# Editing a minibinder against an Acinetobacter monooxygenase

A histidine, with its flat, polar ring, sits among leucine and valine side chains on a helix of the target, an antibiotic biosynthesis monooxygenase from Acinetobacter. A 91-residue minibinder is modelled against this surface. All structures and outcomes here come from computation, so the labels reflect predicted interfaces rather than measured affinities.

Target sequence: MYIVIFKATIRQLDSTYTEMAQKLRDKAIDQYHCVKFEACCENDFEIALSYWNSLEDIQRWQQDAEHLVAQHLGKEKWYQHFNIEICKIERTYSSTNRL

Starting binder: SRQMRFLYSLASELAKYAQKFPNDPDIREYAAALAVAIALVPNGKATLILDEDGNFLDIIFGPDSGKTKKEQRRITRLMKKLVRRIEEANQ

Folding the sequences together gives this model.
Amino acid sequence: MYIVIFKATIRQLDSTYTEMAQKLRDKAIDQYHCVKFEACCENDFEIALSYWNSLEDIQRWQQDAEHLVAQHLGKEKWYQHFNIEICKIERTYSSTNRL
Amino acid sequence: SRQMRFLYSLASELAKYAQKFPNDPDIREYAAALAVAIALVPNGKATLILDEDGNFLDIIFGPDSGKTKKEQRRITRLMKKLVRRIEEANQ
Repeated sequence: MYIVIFKATIRQLDSTYTEMAQKLRDKAIDQYHCVKFEACCENDFEIALSYWNSLEDIQRWQQDAEHLVAQHLGKEKWYQHFNIEICKIERTYSSTNRL
Repeated sequence: SRQMRFLYSLASELAKYAQKFPNDPDIREYAAALAVAIALVPNGKATLILDEDGNFLDIIFGPDSGKTKKEQRRITRLMKKLVRRIEEANQ
């Protein structure tokens, strides 16, 4: 399994950011086989994690034209800077607490 | 706004176009040009010129757009070309 780690420092979000981000998240899951998506934001720092079964699906997603428009919008307006890392998950460990 | 509805509709049409013609070398340039318009139009740093039926005629950049004359001409050309390609693909 692979993880795409997106990190960004926010410059300025506009009224379209939330709608476009949600639309693209849904598209990645529905059309590109993204397994799940997690994100959090603290102050002006955002981390988004997406989980994938193949590098080929990540590459197809990176070429999606609507996704490309949003990436350019991020560079032009939304983000001060951003970083993307694509990693292979070698091991997973989880715990479940019983009440 | 009418301009923003056109731009978001054009972004959706670009995605459909790119699925039909994935090897078109200009897709990344269309996406970049469209993103500039989406960034500049809401704050008046660029203005779309649309006819009465909503067809794209031109884009005009203000003095505070942050784009050189060369960049402005390239963005305008790419947007006009994209609209034409989408129209041809839908025929």

At the start, the binder's second helix lays A31, A32, A35 and I38 along the target patch formed by L68, V69, H72 and L73. Each candidate is made from the template, meaning the best design so far, and compared with it.

## K69E

Statement: K69E would impair recognition of the target. True?

Prediction: Not true; recognition is expected to stay steady. In the binder's third helix, neither lysine nor glutamate keeps in contact with the target, which probably explains why reversing the charge matters little.

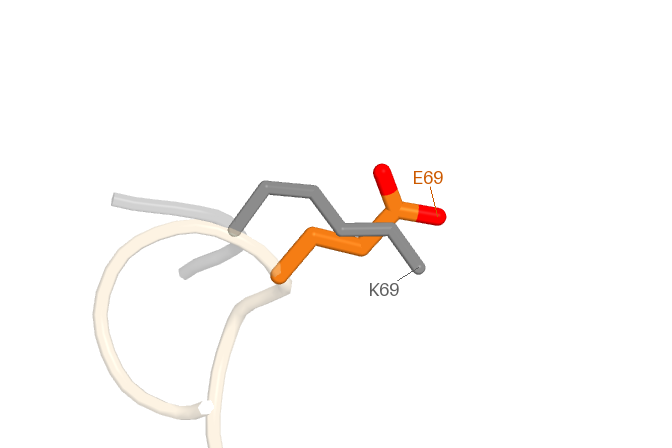
K69E, with the old side chain gray and the new one orange; target residues, blue in other close-ups, are too distant to draw. Dashes in these pictures mark polar contacts in a single prediction; the text goes by what most predictions agree on, which may be fewer bonds.

## A35W

Gain, loss or no change from A35W?

Prediction: A loss in modelled binding. Binder A35, in the second helix, nestles against target V69, H72 and L73. With tryptophan, the binder has no reliable placement, suggesting that a double ring cannot fit where a methyl group sits.

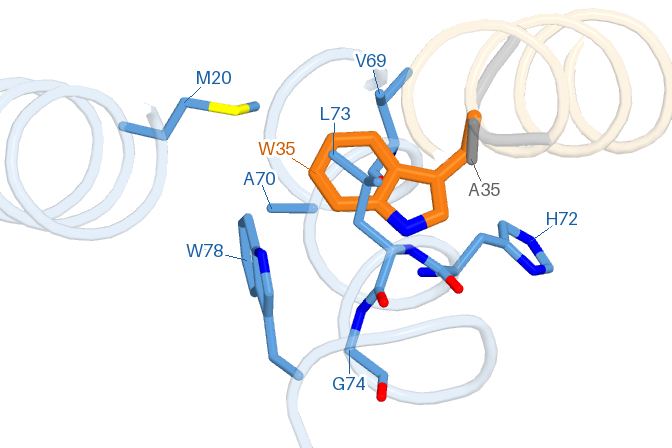
A35W laid onto the template's pose, with target residues including V69, H72 and L73.

## A32H

Claim: the A32H candidate binds better than the template. Agree or disagree?

Prediction: Disagree; it is predicted to bind worse. Binder A32, also in the second helix, rests against target H72. A histidine here may crowd the target's ring, although the candidate's binding position is too uncertain to confirm this.

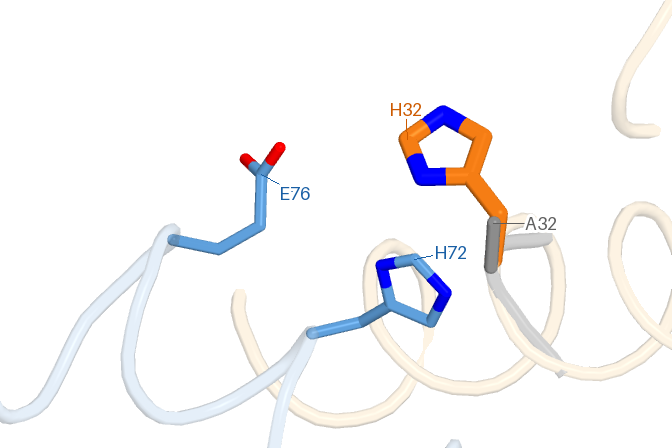
A32H beside target H72 and E76.

## L34Q

Could you check whether L34Q gives the target a stronger partner?

Prediction: No, a weaker one is expected. L34, in the binder's second helix, only grazes target V69, and the glutamine candidate cannot be placed with confidence. So light a contact hardly explains the loss; leucine may also support the binder's own fold.

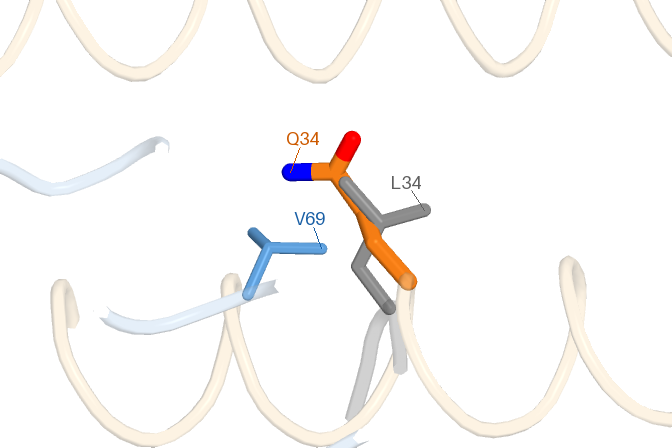
L34Q beside target V69.

## N43D

With N43D, would the binder hold the target more firmly?

Prediction: Yes, far more firmly in the model. Asparagine at this second-helix position has no lasting target contact, whereas aspartate forms a salt bridge with target K77. The two side chains are similar in size, so the negative charge is the likely cause.

Elsewhere, binder Y8 gives up its hydrogen bond to target T16 and gains packing against E19 and M20, while binder I38 reaches T16. This candidate becomes the template.

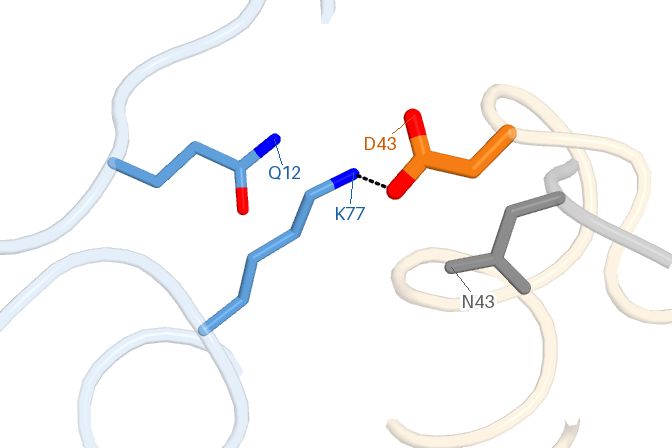
N43D with target Q12 and K77.

## A32S

Statement: A32S would impair recognition of the target. True?

Prediction: Not true; computed recognition holds steady. Serine leans on target H72 just as alanine does. Its small size seems acceptable, but its hydroxyl brings no evident benefit, and the template keeps alanine.

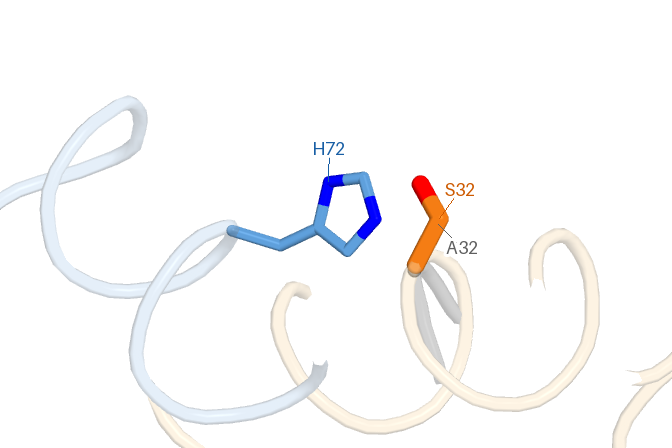
A32S beside target H72.

## A39H

Gain, loss or no change from A39H?

Prediction: A large loss in predicted binding. In the template's second helix, A39 lies against target K77 and hydrogen-bonds to it through the backbone. Histidine touches target E76 and K77 but lacks that bond. Binder A31 also loses target V69, and binder I38 loses T16, suggesting that the ring nudges the helix out of position.

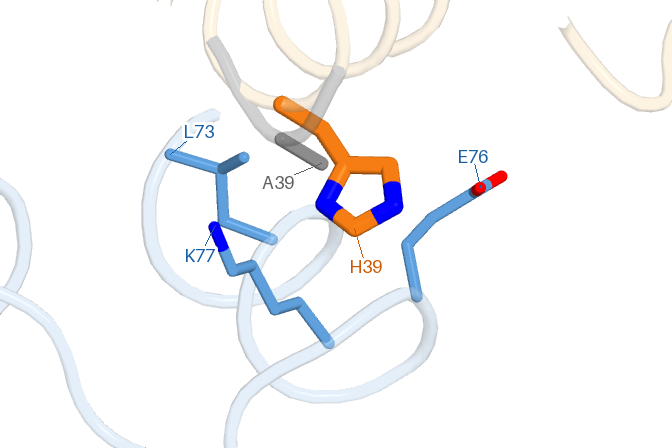
A39H with target L73, E76 and K77.

## Y8F

Claim: the Y8F candidate binds better than the template. Agree or disagree?

Prediction: Agree, it is predicted to bind better. Y8, in the binder's first helix, contacts target T16, E19 and M20 and hydrogen-bonds to E19. Phenylalanine retains the packing against T16 and E19, while binder I38 parts from T16.

These lost contacts do not explain the gain. One possibility is that a ring without a hydroxyl is easier to bury away from water. Y8F joins N43D in the template.

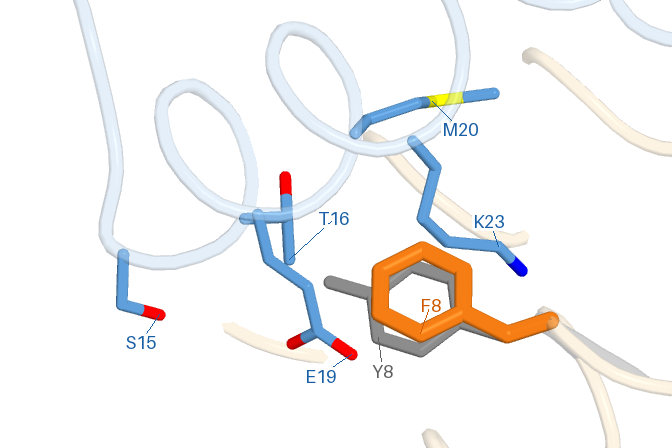
Y8F with target residues including T16, E19 and M20.

## L34M

Could you check whether L34M gives the target a stronger partner?

Prediction: No, an equivalent one in the model. Binder L34 now sits against target V69, and methionine does likewise. A hydrogen bond appears between binder Q19 and target Y32 without a clear benefit. Taken with L34Q, this suggests that the position prefers a hydrophobic side chain. Leucine stays.

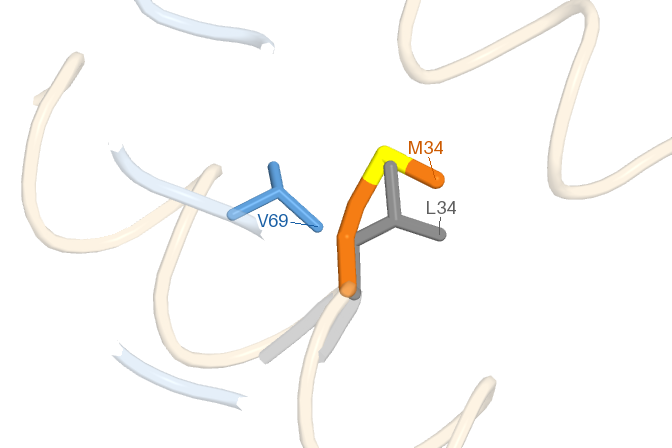
L34M beside target V69.

## K20E

With K20E, would the binder hold the target more firmly?

Prediction: No, the expected hold is about as firm as before. Neither residue at this position in the binder's first helix consistently reaches the target, so the reversed charge apparently has no partner there. The template is unchanged.

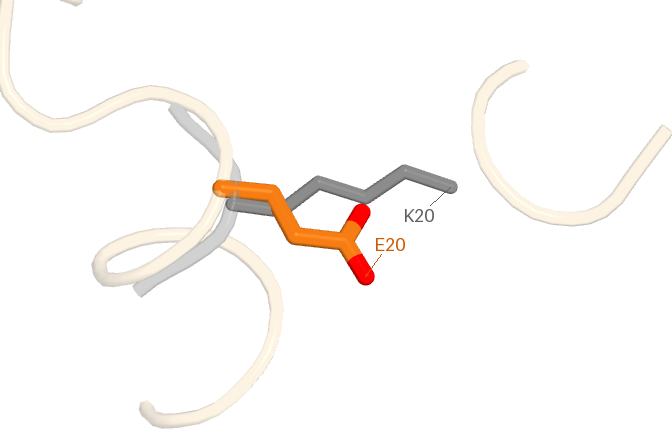
K20E, with no target residue near enough to draw.

## F56L

Statement: F56L would impair recognition of the target. True?

Prediction: Not true; modelled recognition is about the same. This binder loop position makes no persistent target contact with either side chain. Binder I38 regains target T16 to no apparent advantage, and the edit is not carried forward.

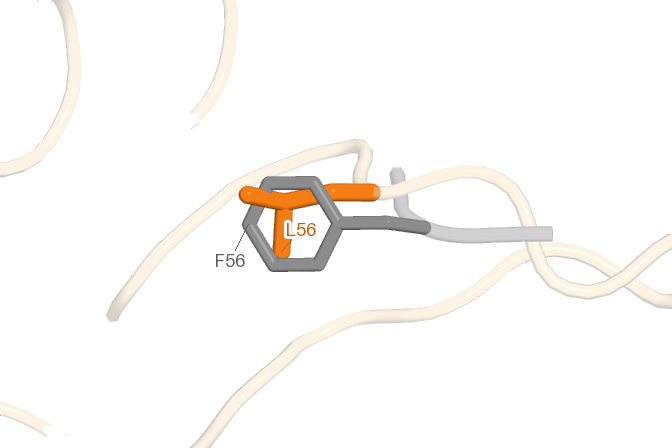
F56L, with no target residue close enough to show.

## D43Y

Gain, loss or no change from D43Y?

Prediction: A large loss in computed binding. Tyrosine lies against target K77 but cannot replace aspartate's salt bridge, and the backbone hydrogen bond from binder A39 to K77 disappears too. Simply touching this lysine seems a poor substitute for pairing with its charge.

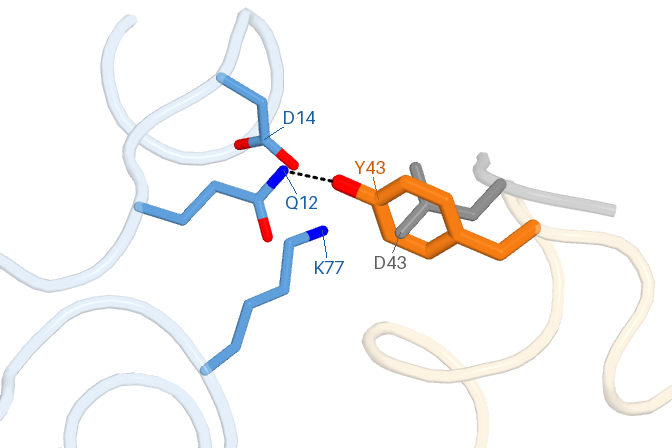
D43Y with target Q12, D14 and K77.

## A31F

Claim: the A31F candidate binds better than the template. Agree or disagree?

Prediction: Disagree; it is expected to bind far worse. A31, in the binder's second helix, tucks against target L68 and V69. Phenylalanine leaves no dependable bound arrangement, probably because the ring needs more room than these hydrophobic neighbours allow.

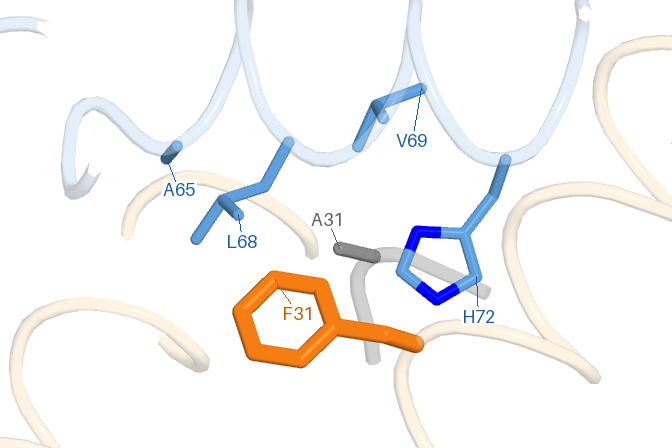
A31F with target A65, L68, V69 and H72.

## D43Q

Could you check whether D43Q gives the target a stronger partner?

Prediction: No, a far weaker one in the model. Glutamine merely brushes target K77, and both the salt bridge and binder A39's backbone hydrogen bond are lost. Asparagine, tyrosine and glutamine all trail aspartate by a wide margin, which points to a need for charge beyond simple polarity.

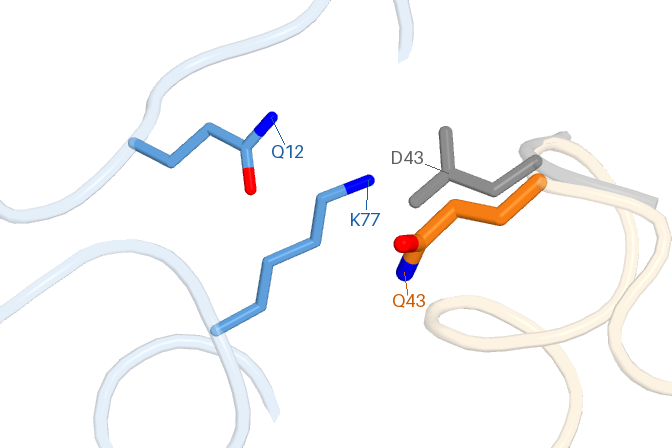
D43Q with target Q12 and K77.

## A32L

With A32L, would the binder hold the target more firmly?

Prediction: No, a looser hold is expected. Leucine meets target H72 as alanine does, so the contacts alone leave the loss unexplained. With serine tolerated and histidine disfavoured, size is the likeliest constraint.

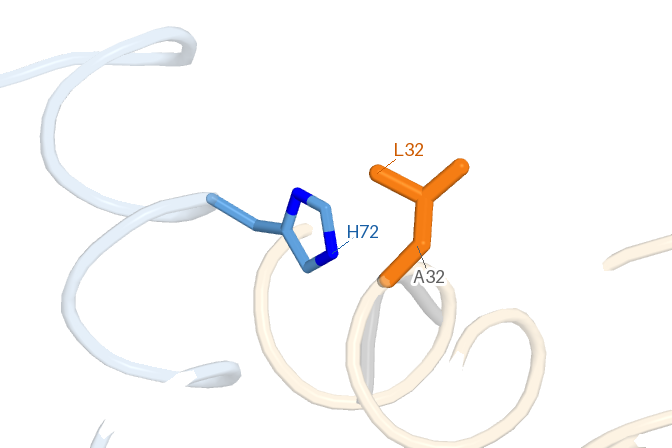
A32L beside target H72.

## I38M

Statement: I38M would impair recognition of the target. True?

Prediction: Not true; predicted recognition improves. I38, in the binder's second helix, contacts target L73. Methionine keeps that contact and also reaches target M20. Its longer, unbranched chain seems well suited to spanning these hydrophobic residues. I38M joins Y8F/N43D in the template.

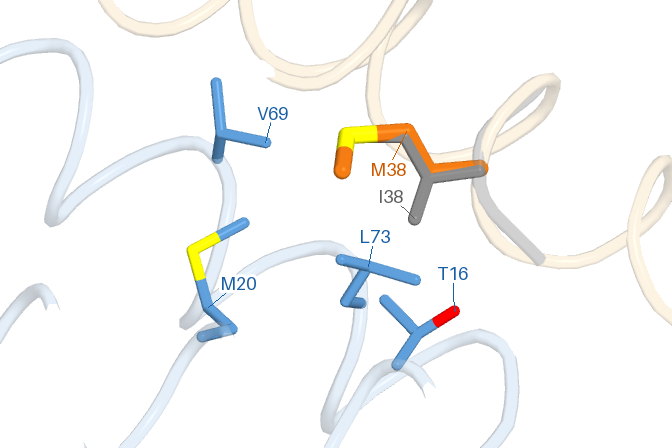
I38M with target T16, M20, V69 and L73.

## A31L

Gain, loss or no change from A31L?

Prediction: A large loss in modelled binding. Leucine keeps alanine's contacts with target L68 and V69 and adds A65. However, binder A32 separates from target H72, and binder A35 from V69. As with phenylalanine, bulk is the probable cause: a local contact may come at the price of wedging the helices apart.

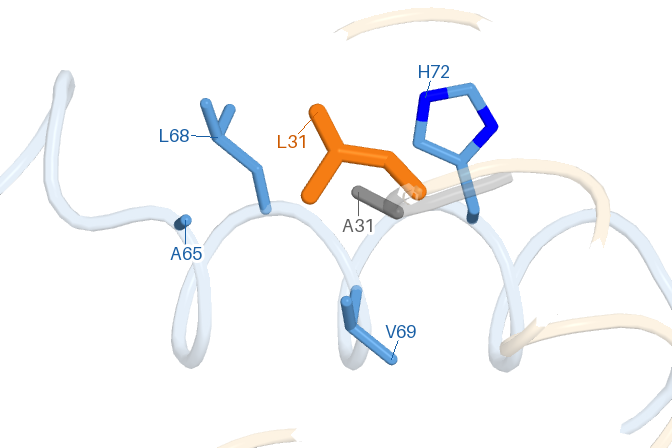
A31L with target A65, L68, V69 and H72.

## Y8F/I38M/N43D

The best design overall carries Y8F/I38M/N43D. It ranks far above the start, and its interface is predicted with confidence.

Final binder: SRQMRFLFSLASELAKYAQKFPNDPDIREYAAALAVAMALVPDGKATLILDEDGNFLDIIFGPDSGKTKKEQRRITRLMKKLVRRIEEANQ

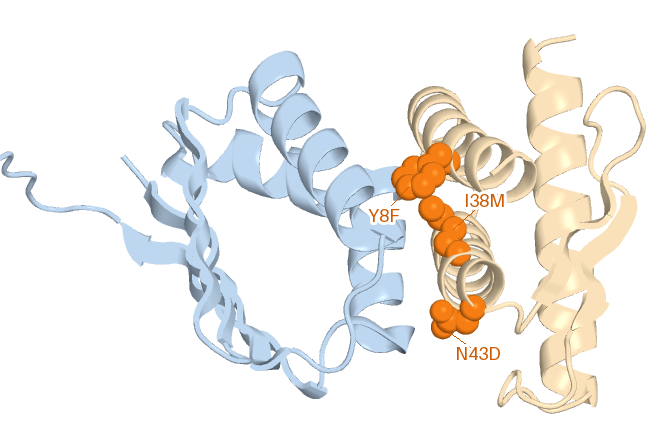
The final complex, with the target pale blue, the binder pale orange and the Y8F/I38M/N43D side chains as orange spheres.

## What this target wants from a binder

The predictions favor small side chains where the binder's second helix runs closest to the target. Alanines at binder positions 31, 32 and 35 fit against target L68, V69, H72 and L73, with serine tolerated at 32. Alanine at 39 appears to let the backbone hydrogen-bond to target K77.

Beside that row, they favor larger hydrophobic residues: leucine or methionine at binder position 34 against target V69, methionine at 38 between target M20 and L73, and phenylalanine at 8, which in the final complex meets target T16, E19 and M20.

They also favor a negative charge at binder position 43, where aspartate pairs with target K77. Binder K67 forms a salt bridge with target E76, though no edit tests its value.

Edits away from the interface, at binder positions 20, 56 and 69, make little predicted difference. The changes to avoid are bulky side chains at 31, 32, 35 or 39, a polar one such as glutamine at 34, and an uncharged one at 43.